# Mutants of a minibinder against a Myxococcia four helix bundle protein

The target is a four helix bundle protein from Myxococcia.

Target sequence: MGLIIQQKALTAAGGLRQILPVVRRRDRSLFDQIHRAMNSVVLNIAEADGNDAGTARARFASACGSAKEVRAGLQLGVAYGYFSSAKVQAVDTTLDEVCAMSWRLSGR

Starting binder: MTANEELIEEIRGEAGAALIFIRSVRRRIDNHPMSDEERRAKEQEVAELEKIREGFLAEARRAEQ

Backbone model:
Amino acid sequence: MGLIIQQKALTAAGGLRQILPVVRRRDRSLFDQIHRAMNSVVLNIAEADGNDAGTARARFASACGSAKEVRAGLQLGVAYGYFSSAKVQAVDTTLDEVCAMSWRLSGR
Amino acid sequence: MTANEELIEEIRGEAGAALIFIRSVRRRIDNHPMSDEERRAKEQEVAELEKIREGFLAEARRAEQ
């Protein structure tokens, strides 16, 4: 796999830039959870690329789970009224692509 | 923390994420046998990621001004 999943992960991180400051001010616990999960997406993808095939599959499975966790955190922020669903739509779509790519790369 | 400081911190985090990917690809190049064609493709990936990282760093510098 070329750069596609890495670029999608970086796009998602960049999209969170406009969302995370609102969460940090309104709900520090949710901010920490979303931020930690997004870091985990990046780190698992990086580790997958640097290891043997078996370890790589496990790392991609973890990246998929972490991407789902970011999505759930954003949905919770919408439910709490911190921002509209429209505000998170682009990031959520990008994370769905990261999940799909990670799932395929995990061999599932 | 001010709104501007939060923005700069986030941009620098994005630059750090790009650097993590750069290091991962370089580790692959250095530690795993591959064809000359594969290696050139991986080196091109590093170059593209470095452009992305430099874009984030430039954005952070502009925000500091």
């Amino acid at each position: 796999m070329g750069l596609i999943i890495q670029q999608k992960a970086l796009t998602a991180a960049g999209g969170l830039r406009q969302i995370l400051p609102v969460v940090r001010r309104r709900d520090r616990s949710l901010f920490d959870q979303i931020h930690r999960a997004m870091n985990s997406v990046v780190l698992n993808i990086a580790e997958a690329d640097g290891n043997d095939a078996g370890t790589a599959r496990a790392r991609f499975a973890s990246a998929c789970g972490s991407a789902k966790e970011v999505r759930a955190g954003l949905q919770l922020g919408v439910a709490y009224g911190y921002f509209s669903s429209a505000k998170v739509q682009a990031v959520d779509t990008t994370l769905d692509e990261v999940c799909a790519m990670s799932w395929r790369l995990s061999g599932r | 923390m001010t709104a501007n400081e939060e923005l700069i911190e986030e941009i620098r985090g994005e630059a750090g994420a790009a650097l993590i990917f750069i290091r991962s690809v370089r580790r692959r190049i250095d530690n795993h046998p591959m064809s000359d064609e594969e290696r050139r493709a991986k080196e091109q990936e590093v170059a593209e990621l470095e452009k992305i990282r430099e874009g984030f760093l430039a954005e952070a510098r502009r925000a500091e001004q």

The structures and binding effects described here, however plausible, are computed predictions and have not been measured.

## Beside the target's R17 and R24

What does L to Q at position 7 do, where the binder's first helix rests against target R17? Predicted affinity is lower than for the parent, meaning the best design so far, here the starting binder. No reliable bound structure emerges, but polar glutamine may suit the arginine's hydrocarbon stem less well than leucine.

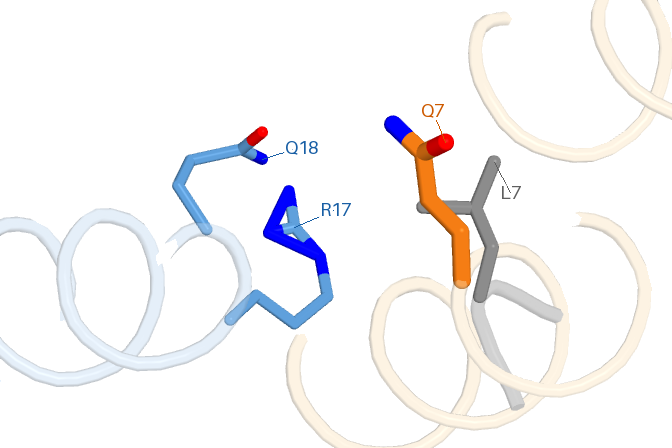
L to Q at position 7 near target R17 and Q18, with the old side chain gray, the new one orange and target residues blue. Throughout, dashed lines are the polar contacts of just the one model drawn; the text follows the consensus of the predictions, so the two can differ.

Does E to P at position 9 matter, given that this glutamate has no lasting contact with the target? The mutant is predicted to bind more weakly, and its placement is uncertain. Proline lacks the backbone NH needed for helical hydrogen bonding, so it probably disturbs the first helix.

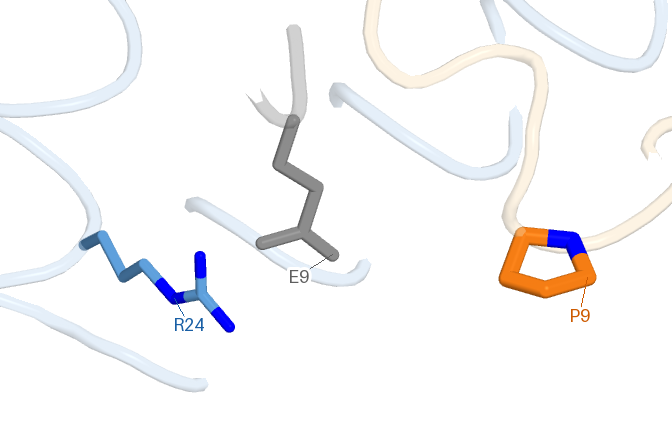
E to P at position 9, overlaid on the parent's pose near target R24.

## Around the target's L10 and V42

What follows from I to Y at position 52, where the binder's second helix only grazes target Q7 and L10? The predicted effect is strongly negative. The mutant cannot be placed with confidence, though one possibility is that the space is too tight for a tyrosine ring.

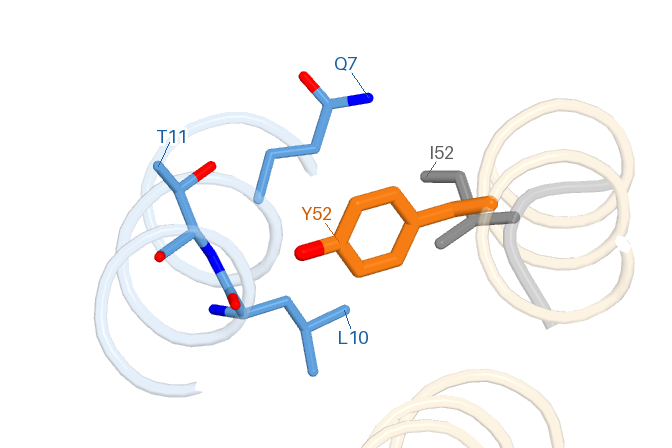
I to Y at position 52, with target Q7, L10 and T11.

How does F to M at position 21 fare? This first-helix phenylalanine nestles among target Q6, A9, L10, V42, I45 and A46. The mutation is predicted to diminish binding greatly, leaving no dependable pose. Methionine is also hydrophobic, but its thin, flexible chain probably cannot fill the site as a broad ring does.

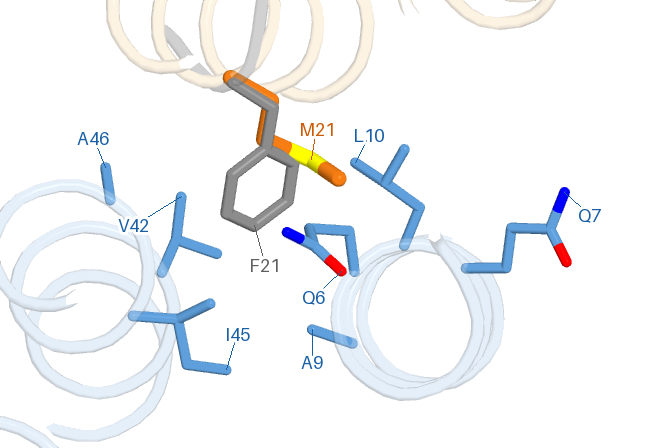
F to M at position 21, overlaid on the parent's pose among target Q6, A9, L10, V42, I45 and A46.

What about A to E at position 17, a helical turn away, where alanine touches target V42? Predicted affinity is far lower, and the bound arrangement is unresolved. A likely cause is the cost of stripping water from a charged group beside a nonpolar surface.

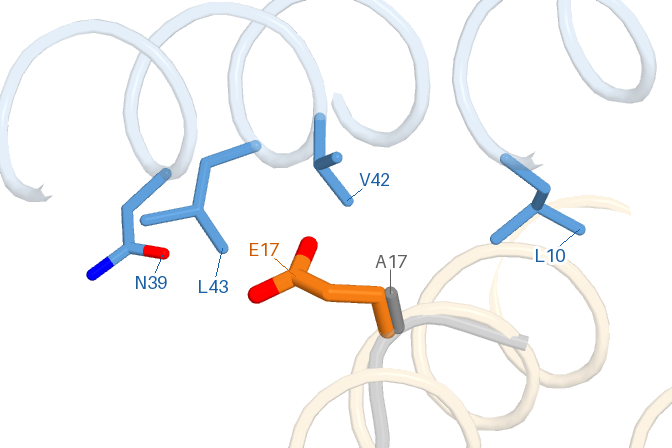
A to E at position 17, overlaid on the parent's pose near target L10, N39, V42 and L43.

What happens with I to T at position 20, whose isoleucine leans on target L43? The modelled interface improves, and this mutant becomes the parent. Threonine contacts target V42 instead, and binder R27 gains a salt bridge to target E47. Binder E14 loses its hydrogen bond to the backbone of target G14, and binder E45 leaves target G2. The smaller side chain may let the helix settle more favorably.

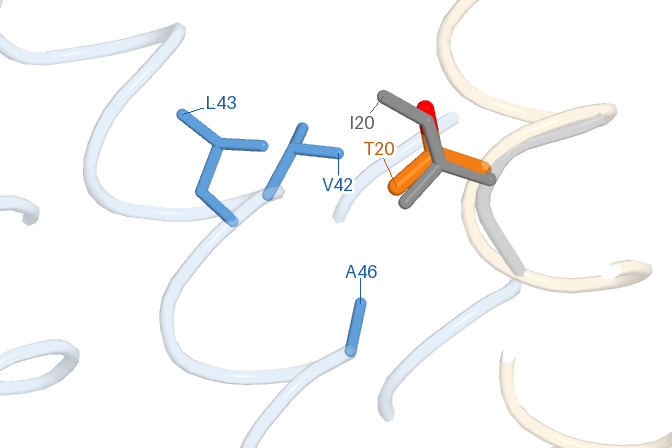
I to T at position 20, with target V42, L43 and A46.

## Along the target's arginine-rich stretch

What is the effect of E to M at position 10, where the parent's glutamate lies against target R17 and L20? The mutant is predicted to bind much more tightly and is carried forward. Methionine keeps both contacts and adds target P21, while binder E9 forms a salt bridge with target R24. Despite the nearby positive charges, this spot seems to prefer a nonpolar chain that covers leucine, proline and the arginine stem.

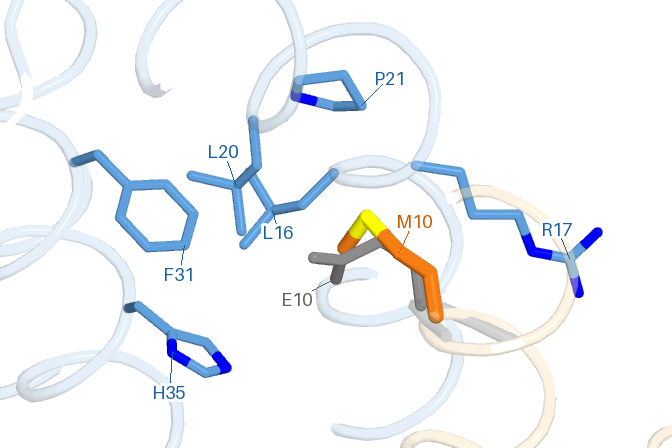
E to M at position 10, with target neighbors including R17, L20 and P21.

How does the binder respond to E to R at both positions 6 and 48? Binder E6 touches target P21 and forms salt bridges with R24 and R25, while E48 on the binder's second helix meets target L3. The predicted effect is strongly negative, with no trustworthy pose. Repulsion between the new R6 and the target's arginines is plausible, but neither mutation is tested alone.

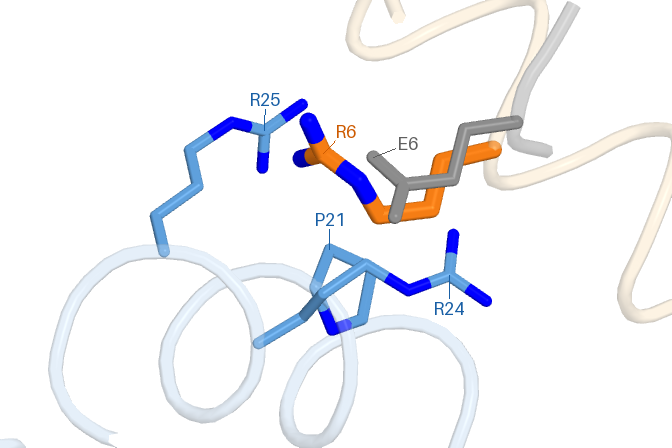
E to R at position 6, overlaid on the parent's pose near target P21, R24 and R25.

And E to Y at position 6 together with L to R at position 7? These replace the same salt-bridging glutamate and a leucine that now just brushes target R17. The modelled interface deteriorates sharply. Tyrosine contacts target P21, R24 and F31 but cannot form salt bridges, and the new arginine sits close to the like charge of target R17. Binder E9 also loses target R24, and binder M10 loses target L20 and P21. Poorer charge matching may be responsible, through either mutation or both.

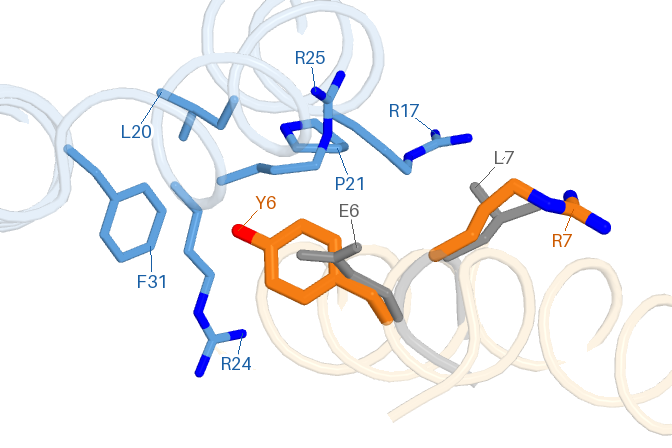
E to Y at position 6 and L to R at position 7, with target R17, P21, R24, R25 and F31.

What comes of E to W at position 14? This glutamate lies over target A13, G14 and R17, pairing with the arginine's charge. Predicted affinity is lower. Tryptophan keeps the A13 and G14 contacts but loses R17, and the binder shifts. Its E6 reaches target R28 and F31, while its E9 and M10 part from target R24 and R17, respectively. Added bulk and the missing charge probably outweigh the new contacts.

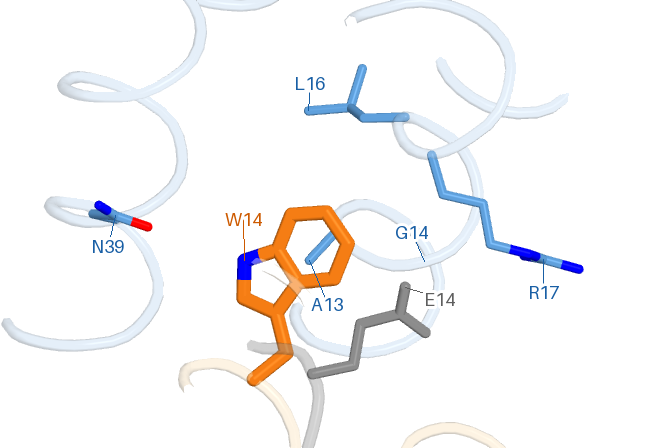
E to W at position 14, with target neighbors including A13, G14 and R17.

## From the target's V42 to the adjoining loop

What do A to L at position 17 and V to G at position 25 do together? The alanine contacts target V42, and the valine, farther along the first helix, only skims target D49. The pair is predicted to boost binding, and both mutations enter the parent.

Leucine stays on target V42, and glycine remains marginal to D49. Binder H32 gains a hydrogen bond to the backbone of target G50, and binder L49 and I52 meet target Q6 and Q7, although binder E14 loses target A13. Leucine may fill the nonpolar site better, but its contribution cannot be separated from glycine's.

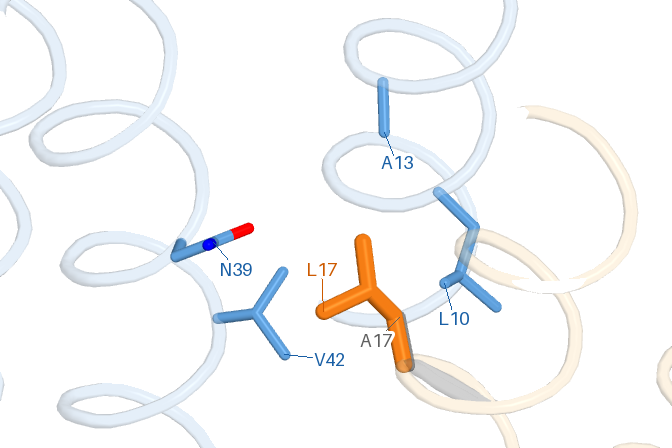
A to L at position 17, with target L10, A13, N39 and V42.

How much does R to H at position 27 matter, given the arginine's salt bridge with target E47? Predicted affinity is about the same, and the parent stays. Histidine gives up the bridge and makes only glancing contact with target G50. The ion pair may add little because water competes for both charges.

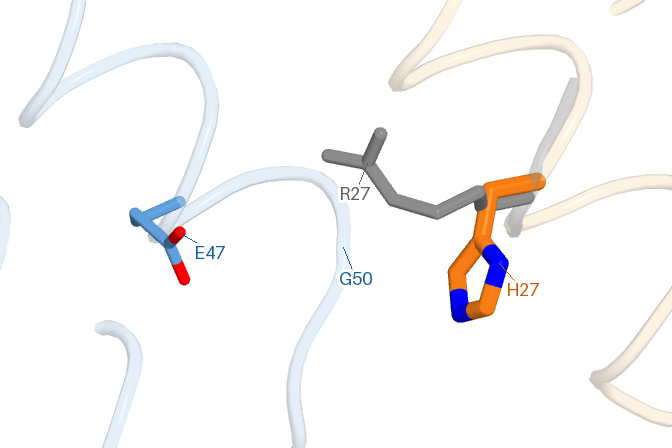
R to H at position 27, with target E47 and G50.

What results from L to K at position 17 combined with F to P at position 56? The leucine sits against target V42, while the second-helix phenylalanine scarcely reaches target R17. This mutant is predicted to bind far more weakly, and its contacts cannot be assigned reliably. Lysine could bury a charge and proline could distort the helix, so either may account for the loss.

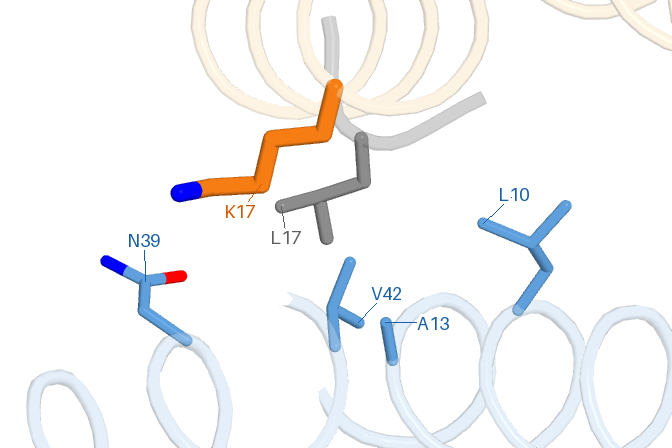
L to K at position 17, overlaid on the parent's pose near target L10, A13, N39 and V42.

What does H to S at position 32 change in the binder's loop? Histidine hydrogen-bonds to the backbone of target G50 and rests on N51. The predicted effect is roughly neutral, so histidine is retained. Serine makes no persistent contact, while binder E14 regains target A13. The loop contacts appear dispensable.

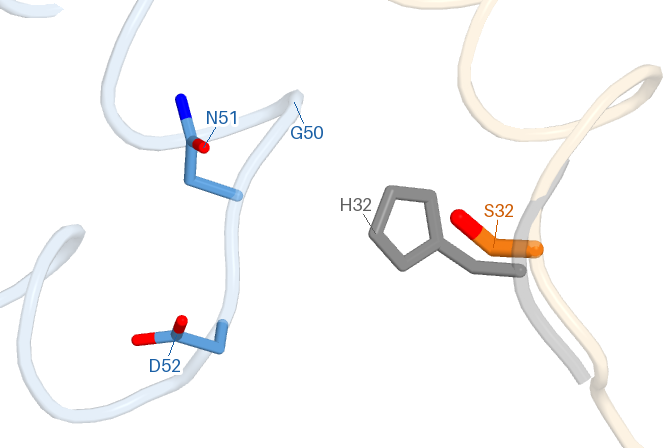
H to S at position 32, with target G50, N51 and D52.

How does T to W at position 20 compare with the parent, whose threonine touches target V42? The modelled interface deteriorates badly. Tryptophan lands on target A46 and the binder moves. New contacts form, including a hydrogen bond from binder S24 to target D49, but binder E6 and E9 lose their respective salt bridges with target R25 and R24. The large ring probably does not fit the parent's arrangement.

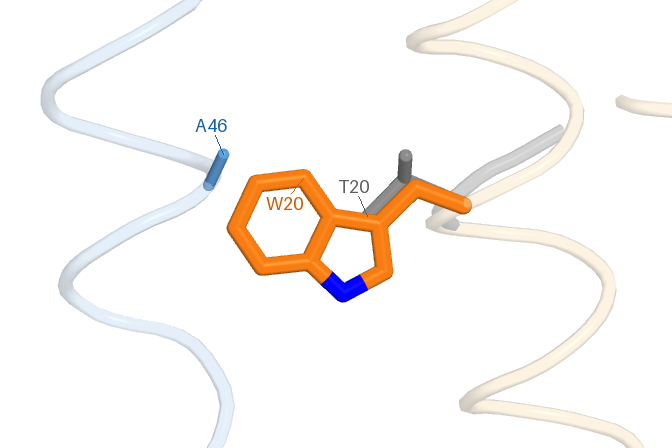
T to W at position 20 beside target A46, with the parent binder overlaid on the new pose.

What about K to R at position 42, where the binder's second helix forms a salt bridge with target D49? Predicted binding is essentially unchanged, and the parent is kept. Arginine preserves the charge yet holds no steady contact, suggesting that this bridge contributes little.

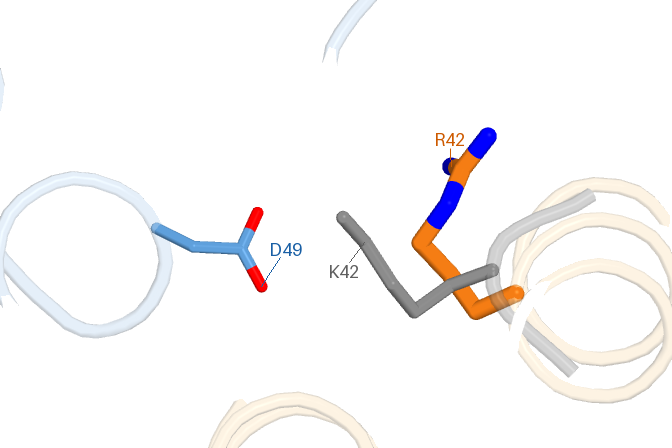
K to R at position 42, with target D49.

## What the target wants from a binder

The best design combines E to M at position 10, A to L at position 17, I to T at position 20 and V to G at position 25. Its interface is modelled with confidence, and its predicted affinity is far higher than the starting binder's.

Best design: MTANEELIEMIRGEAGLALTFIRSGRRRIDNHPMSDEERRAKEQEVAELEKIREGFLAEARRAEQ

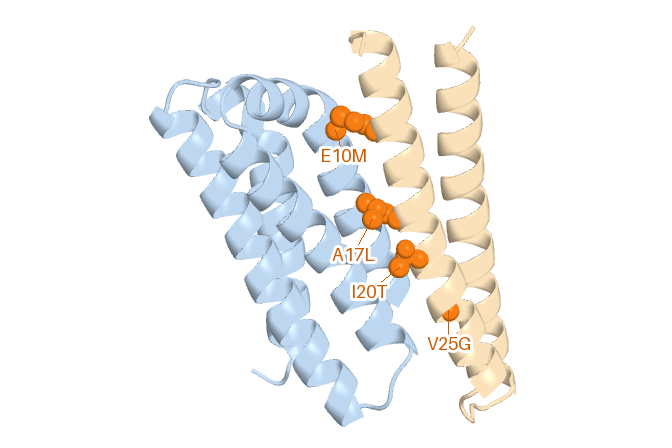
The whole final complex, with the target pale blue, the binder pale orange and side chains that differ from the start as orange spheres.

The predictions favor an interface carried mainly by the binder's first helix. Aromatic F21 occupies the nonpolar patch around target L10 and V42, supported by a compact threonine at binder position 20 and a nonpolar residue at 17. Leucine does well there, though only tested alongside glycine at 25.

Along the target's arginines, the predictions favor a mixture: hydrophobic side chains at binder positions 7 and 10, and glutamates at 6 and 14 to pair with the charges. The peripheral contacts of binder R27, H32 and K42 can each be given up at little predicted cost.

The models argue against large aromatics at binder positions 14, 20 and 52, a charge at 17, and proline within the helices. They also disfavor positive charges at binder positions 6 and 7, facing the target's arginines, although that evidence comes only from double mutants.